Student: The target is a cupin domain-containing protein from Streptomyces, possibly just one domain of it, with this sequence: MTITQTDTTRAGFTVVTPEDLEREYPAVPLYEGITAYPVAWTDPVNGERLPREAFVRFEPGAGYPEQDVHADSSETVLVLLGLLEDENGSYTPGTRIEGARGSFHTPRSSTGCLLYVTFPDR

The starting design is a minibinder of 74 residues: SEEEKFERAVRRLVERVREKARKLGVDPEEAVRVALEKIEKNPKARKAPAFPVQLRLPNKSGETVVINAWLHVD

Modelled complex:
């Protein structure tokens, strides 16, 4: 699937900004107060595509209601804005976190946050 | 219609969930029931072009396994 974005293309580059997420990308509701905006998907397998890359936004006070288990892929998270929190600590903007396949945590954000998430094994 | 697209997407999801459950030793019909319940309880799923479902269910050995499937509305 080709990603459709605001036509700000300049010299063959496509630019994606966090301010344009709701307007430019499909919003995938993960949980109450938590939305994913996939920007890249796998090729379909039996009609199913998985996100390869996505922005994820937490509203202030939002958190996963249960453990997030990385059963089918490792996951790399870059904190862009705000604070991401889990059982292992608190992560400020610029922090990169890698969760191995099979790892788990219960992420939340007291301040709200914006993340960039990739799934290298997909 | 939008209703028809959603119904087709749900039918595809149901078959995918059933297949994944069988491969993991989980009761396929219980997996389908739980998946449909999660979709039904989240009204935003109908409005989204894609919606993930994650199930945590016991296999035949009593071990909890995770089933992931994505609803895709064409």
């Amino acid at each position: 699937m080709t990603i459709t974005q605001t036509d700000t293309t300049r010299a063959g580059f496509t630019v994606v900004t966090p301010e344009d997420l709701e307007r430019e990308y499909p919003a995938v509701p993960l949980y109450e107060g938590i939305t994913a905006y996939p920007v890249a998907w796998t090729d379909p397998v039996n009609g199913e595509r998985l996100p390869r890359e996505a922005f994820v936004r937490f509203e202030p006070g939002a958190g996963y209601p249960e453990q997030d288990v990385h059963a089918d892929s490792s996951e790399t998270v870059l904190v862009l804005l705000g604070l991401l929190e889990d059982e292992n600590g608190s992560y400020t903007p610029g922090t990169r976190i890698e969760g191995a396949r099979g790892s788990f945590h219960t992420p939340r954000s007291s301040t709200g946050c914006l993340l960039y998430v990739t799934f290298p094994d997909r | 219609s939008e209703e028809e697209k959603f119904e087709r997407a749900v039918r595809r999801l149901v078959e995918r969930v059933r297949e994944k459950a069988r491969k993991l030793g989980v009761d396929p019909e219980e997996a389908v029931r739980v998946a449909l319940e999660k979709i039904e309880k989240n009204p935003k799923a109908r409005k989204a072009p894609a919606f993930p479902v994650q199930l945590r269910l016991p296999n035949k050995s009593g071990e909890t396994v995770v089933i992931n499937a994505w609803l895709h509305v064409d």

How does it sit on the target?

Tutor: Every structure and binding effect we discuss is predicted by computation, not measured in a laboratory. On the binder's first helix, R16 hydrogen-bonds to the backbone of target N46 and rests against target E48, which forms a salt bridge with binder K20. Binder K44, A48 and F51 gather around target P29, while binder P49 meets target P26 and binder P52 lies against target V28 and L30.

On the binder's second strand, V66 touches target V69 and A71. Binder W70 lies among target V28, W41, E48, L50 and P51, with a backbone hydrogen bond to E48. Binder H72 contacts target W41 and R49, hydrogen-bonding to the latter's backbone.

Student: Taking the best design so far as the incumbent, what happens with the binder mutations A50R and V66K?

Tutor: That variant scores far below the starting design. Binder A50 only grazes target V28, P29 and W41, and binder V66 rests on nonpolar target V69 and A71. Long, charged side chains may suit neither setting, but the variant has no reliable placement, and the two effects cannot be separated.

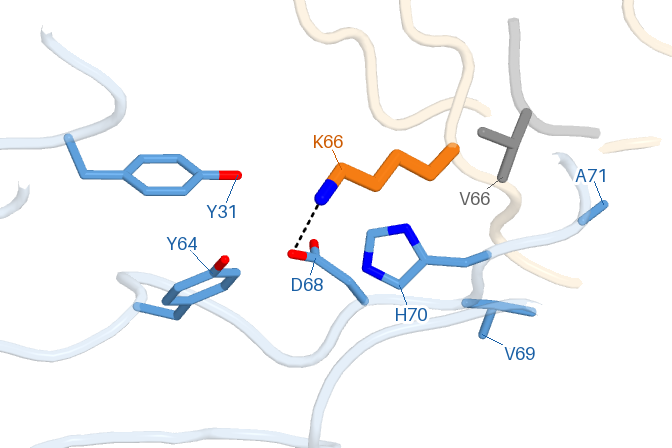
Binder V66K near target Y31, D68, V69 and A71, with the old side chain gray, the new one orange and target residues blue. Only one of the repeated predictions is pictured each time, with dashes for its possible hydrogen bonds; the text counts only contacts that most of the models share.

Student: What about R16L with W70I?

Tutor: The pair is inferior by the score. Leucine cannot reproduce arginine's side-chain hydrogen bonding near target N46, and isoleucine is smaller and differently shaped than the tryptophan beside target L50 and P51. Either could matter, though the new contacts are too uncertain to describe.

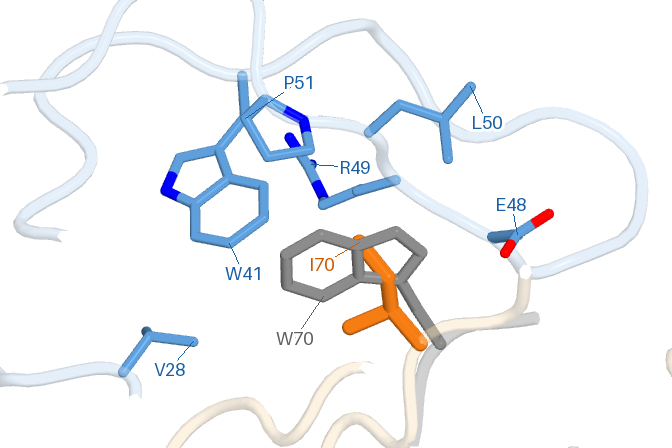
Binder W70I with target V28, W41, E48, R49, L50 and P51.

Student: And K20Y with P49E?

Tutor: Together they are expected to hurt. Tyrosine cannot keep the salt bridge to target E48, and glutamate replaces a rigid loop proline that touches target P26. Those are plausible costs, but no dependable model of the complex shows which counts.

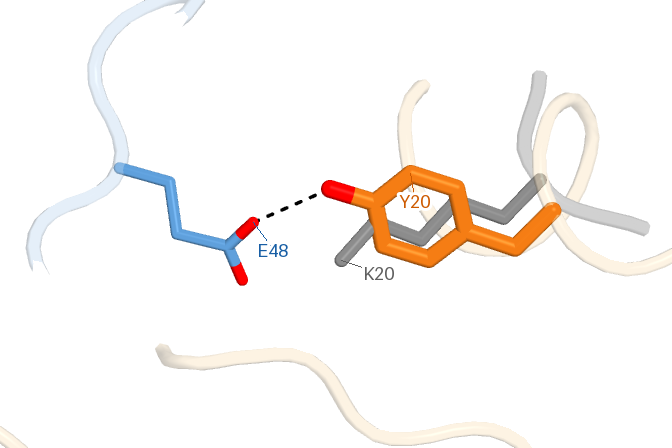
Binder K20Y beside target E48.

Student: How do V66I and A69K fare?

Tutor: They score below the incumbent. Isoleucine adds bulk against target V69 and A71, and lysine replaces an alanine that just brushes target E48. One might anticipate a new salt bridge, but the binder's placement is too doubtful to support one.

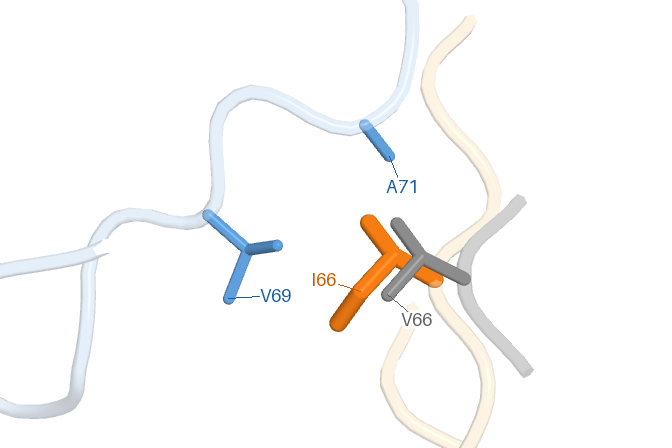
Binder V66I beside target V69 and A71.

Student: What does A48L do alone?

Tutor: It is inferior by the score, so the starting design stays. This loop alanine sits against target P29. Leucine may be harder to accommodate there, although that is an inference without a trustworthy new structure.

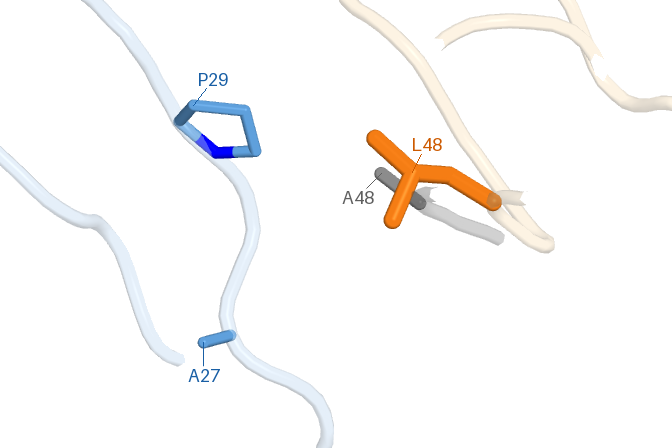
Binder A48L near target A27 and P29.

Student: What about N42M with H72N?

Tutor: This variant scores far above the start and becomes the incumbent, carrying both mutations forward. Binder N42 has no consistent target contact, whereas M42 lies against target P29 and Y31, rings that suit a flexible, nonpolar side chain. Binder N72 keeps the contact and backbone-directed hydrogen bond with target R49, and touches target E48 in place of W41. Elsewhere, binder A50 settles against target W41 and binder P52 leaves target V28. This comparison alone cannot divide the credit.

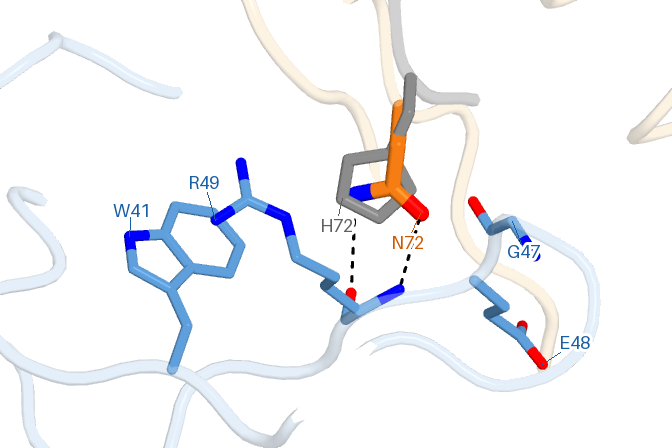
Binder H72N with target W41, G47, E48 and R49.

Student: On that incumbent, what does W70M do?

Tutor: It scores about level, and tryptophan is retained. Methionine gives up target V28 and W41 but still touches target E48, L50 and P51, and the backbone hydrogen bond to E48 survives. The large ring's extra reach therefore seems dispensable here.

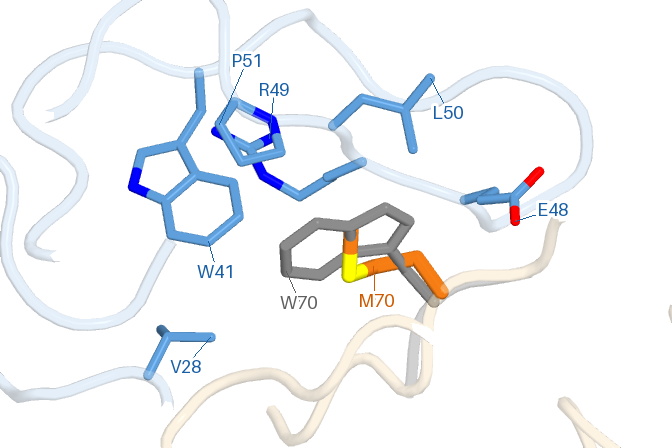
Binder W70M among target V28, W41, E48, L50 and P51.

Student: And A69V?

Tutor: It is expected to hurt greatly. Alanine and valine both merely skim target E48, so the contacts do not explain the drop. The position may have little room for anything larger.

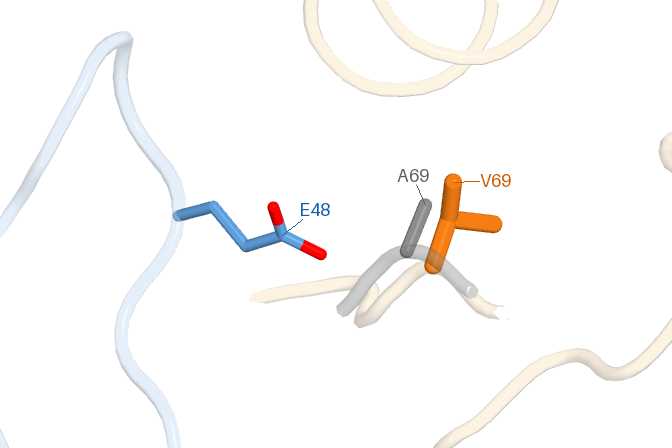
Binder A69V next to target E48.

Student: How does K38E with A45G compare?

Tutor: It is far inferior by the score. In the incumbent, binder K38 forms a salt bridge with target E66; glutamate loses it and carries the same charge as that former partner. Glycine loses alanine's faint touch on target P29 and may loosen the binder's third helix. Binder M42 also leaves target P29 and Y31, and binder K44 leaves P29. New contacts, binder P52 against target V28 and a hydrogen bond from binder Q54 to target Y31, apparently do not compensate.

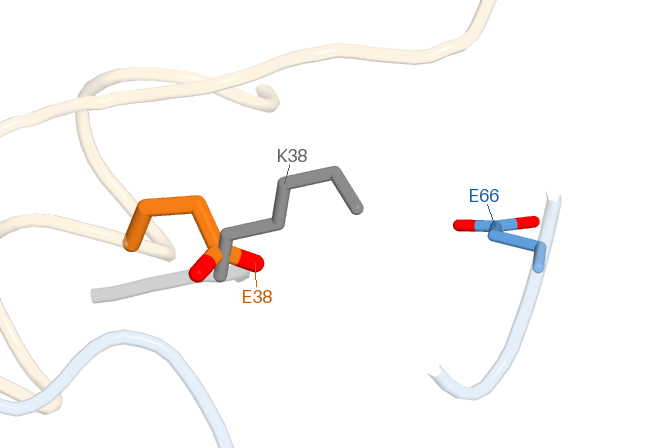
Binder K38E and target E66.

Student: What happens with F51M and V66I?

Tutor: The variant scores below the incumbent. Methionine still meets target P29, though without an aromatic face to lay against the proline. Isoleucine keeps target V69 but loses A71, and binder R16 loses its hydrogen bond to the backbone of target N46. V66I has now appeared in two unfavorable pairs, which is suggestive but does not isolate it.

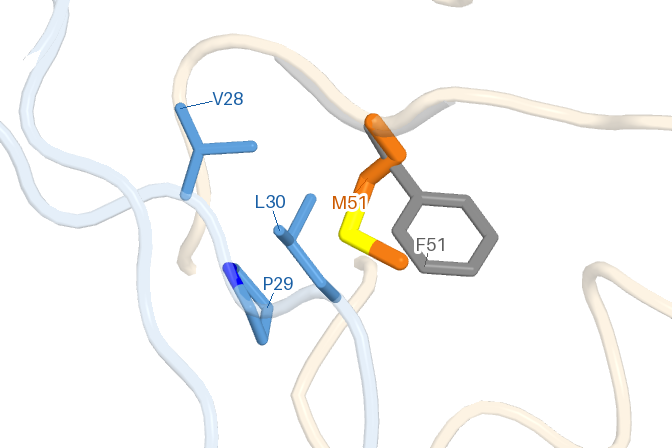
Binder F51M near target V28, P29 and L30.

Student: What about R56H with N68Q?

Tutor: The pair is superior by the score, and both mutations join the incumbent. The contacts offer no clear reason. Binder R56 has a salt bridge to target E66 and a hydrogen bond to the backbone of target Q67, while binder N68 hydrogen-bonds to target D72. In this comparison, histidine only grazes target E66, Q67 and V69, and glutamine only brushes target E48, V69 and R122.

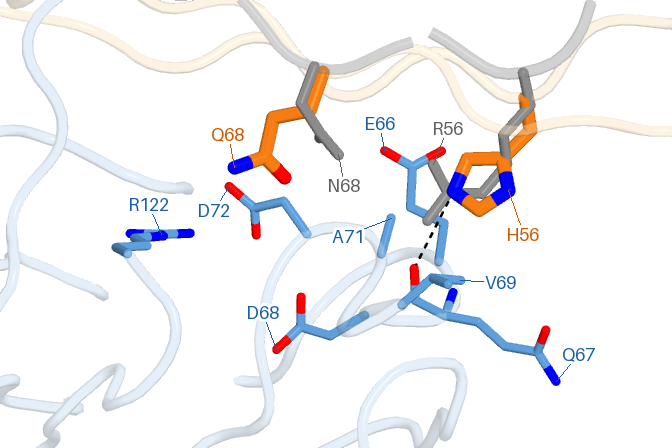
Binder R56H and N68Q with target E66, Q67, V69, D72 and R122.

Student: And R16K with A69E?

Tutor: That combination scores far below the new incumbent, with no reliable placement. Binder R16 hydrogen-bonds to the backbones of target N46 and G47 and pairs with target E48. Lysine keeps the charge but lacks arginine's spread of hydrogen-bond donors. Glutamate meanwhile brings bulk and negative charge near target E48. Either could be responsible.

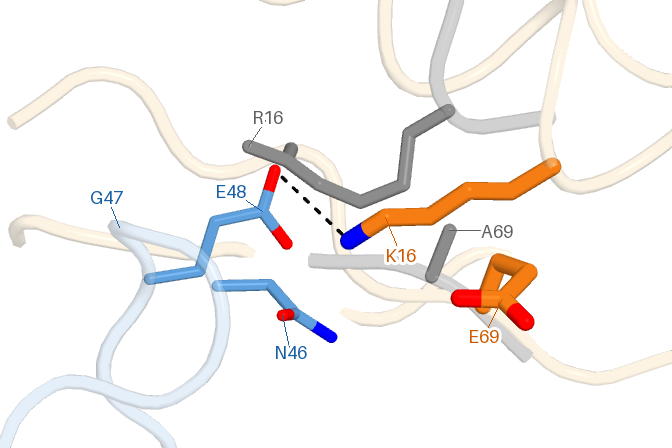
Binder R16K and A69E near target N46, G47 and E48.

Student: What does P52R do?

Tutor: It is expected to help and is carried forward. Proline rests on target L30, whereas arginine hydrogen-bonds to target Y31 and forms a salt bridge with target D68. Its length and positive charge seem well matched to those polar groups, and removing a proline may also relax the binder's first strand. Nearby, binder P49 and A50 gain contact with target V28, and binder Q54 gains a hydrogen bond to target E66.

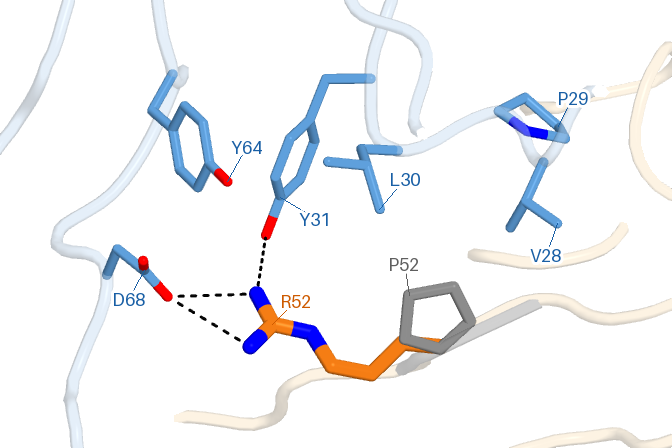
Binder P52R with target V28, L30, Y31, Y64 and D68.

Student: How do K20V and Q54E fare?

Tutor: By the score they are far inferior, and the binder's position becomes uncertain. Valine cannot form lysine's salt bridge with target E48. Binder Q54 hydrogen-bonds to target E66 and the backbones of target Q67 and V69; glutamate lacks its side-chain donor and could repel E66. Both changes plausibly weaken the match to an acidic surface.

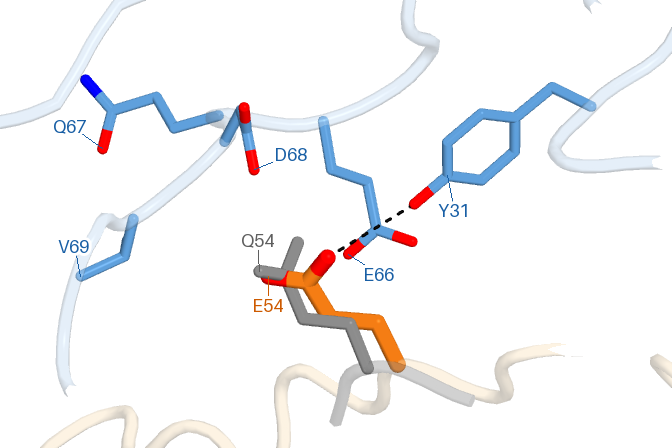
Binder Q54E among target Y31, E66, Q67, D68 and V69.

Student: What about K44N alone?

Tutor: It scores far below the incumbent. Lysine lies against target P29, which the shorter asparagine scarcely reaches. Binder P49 also loses target V28, although binder W70 regains target W41. Lysine's long hydrocarbon stem probably matters here, and asparagine may also support the helix less well.

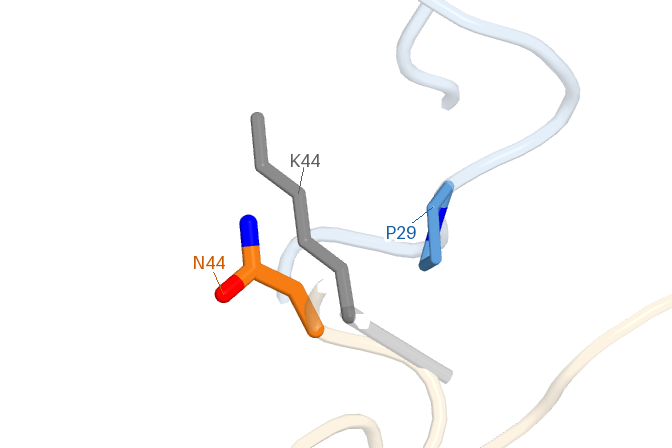
Binder K44N beside target P29.

Student: And M42N, which restores the starting residue?

Tutor: The reversal is expected to hurt. Methionine covers target P29 and Y31, while asparagine makes only glancing contact with target P29 and L30. This isolates binder position 42 and supports a benefit from methionine in the present design, without telling us what H72N contributes.

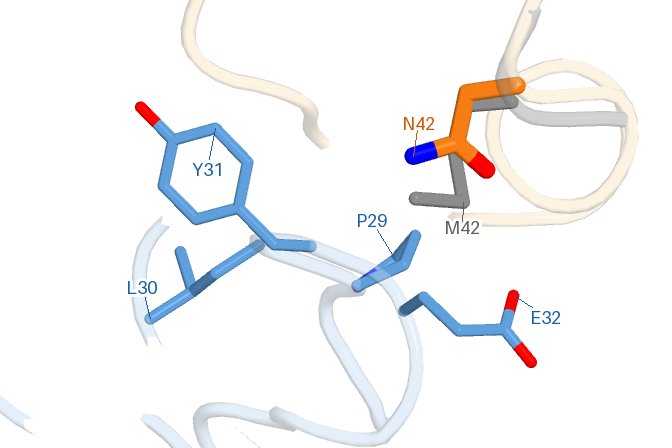
Binder M42N near target P29, L30, Y31 and E32.

Student: What happens with Q68L and W70M?

Tutor: They are inferior by the score. In this incumbent, binder Q68 hydrogen-bonds to the backbone of target V69. Leucine loses that bond and only skims target E48, D72 and R122. Methionine preserves tryptophan's contacts with target E48, L50 and P51. Since W70M alone is about neutral in an earlier incumbent, Q68L is the likelier cause.

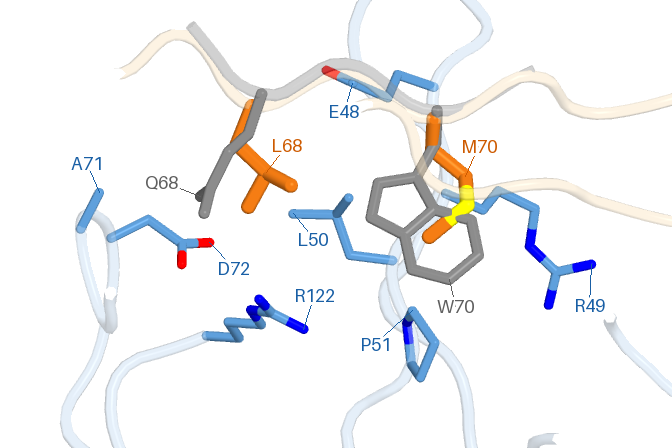
Binder W70M and Q68L with target E48, L50, P51, D72 and R122.

Student: How does A48I with N72L compare?

Tutor: It scores far below the incumbent. Leucine touches target M1 and E48 but loses asparagine's hydrogen bond to the backbone of target R49. Isoleucine still meets target P29, yet its neighbors rearrange: binder P43 takes over target P29 and Y31 from binder M42, and binder K44 loses P29. Crowding in the loop, the missing hydrogen bond or both may account for it.

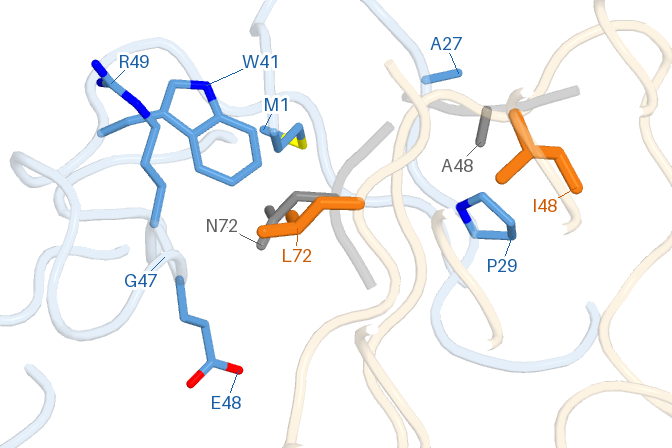
Binder N72L and A48I with target M1, P29, W41, E48 and R49.

Student: Which design is best overall?

Tutor: The one carrying N42M, P52R, R56H, N68Q and H72N. It scores far above the start, and its interface is predicted with confidence. Its sequence is: SEEEKFERAVRRLVERVREKARKLGVDPEEAVRVALEKIEKMPKARKAPAFRVQLHLPNKSGETVVIQAWLNVD

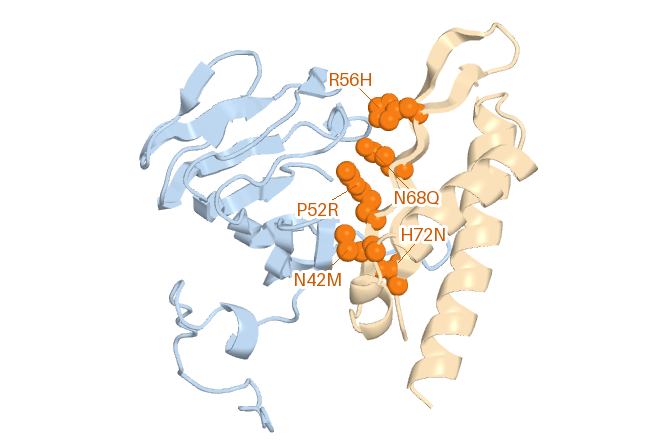
The whole final complex, with the target pale blue, the binder pale orange and side chains that differ from the start as orange spheres.

Student: So what does this target want from a binder?

Tutor: The predictions favor close nonpolar contact around target P29, supplied by binder M42, the stem of K44, a small A48 and F51. Beside them, binder P49 and A50 cover target P26, V28 and W41.

They also favor positive side chains facing the target's acids: binder R16 and K20 at target E48, binder K38 at target E66, and binder R52 at target D68. Polar binder Q54, H56 and Q68 hydrogen-bond to the target backbone at Q67 or V69 in the final model, as binder N72 does at target R49. Binder position 70 accepts tryptophan or methionine against target L50 and P51, and binder V66 supplies a compact contact with target V69.

Single mutations give the clearest support for binder M42, K44, R52 and A69, so avoid shortening the first three or enlarging the last. Paired mutations argue more tentatively against bulk at binder positions 48 and 50, acids at 38 and 54, and nonpolar replacements for the hydrogen-bonding side chains at 68 and 72.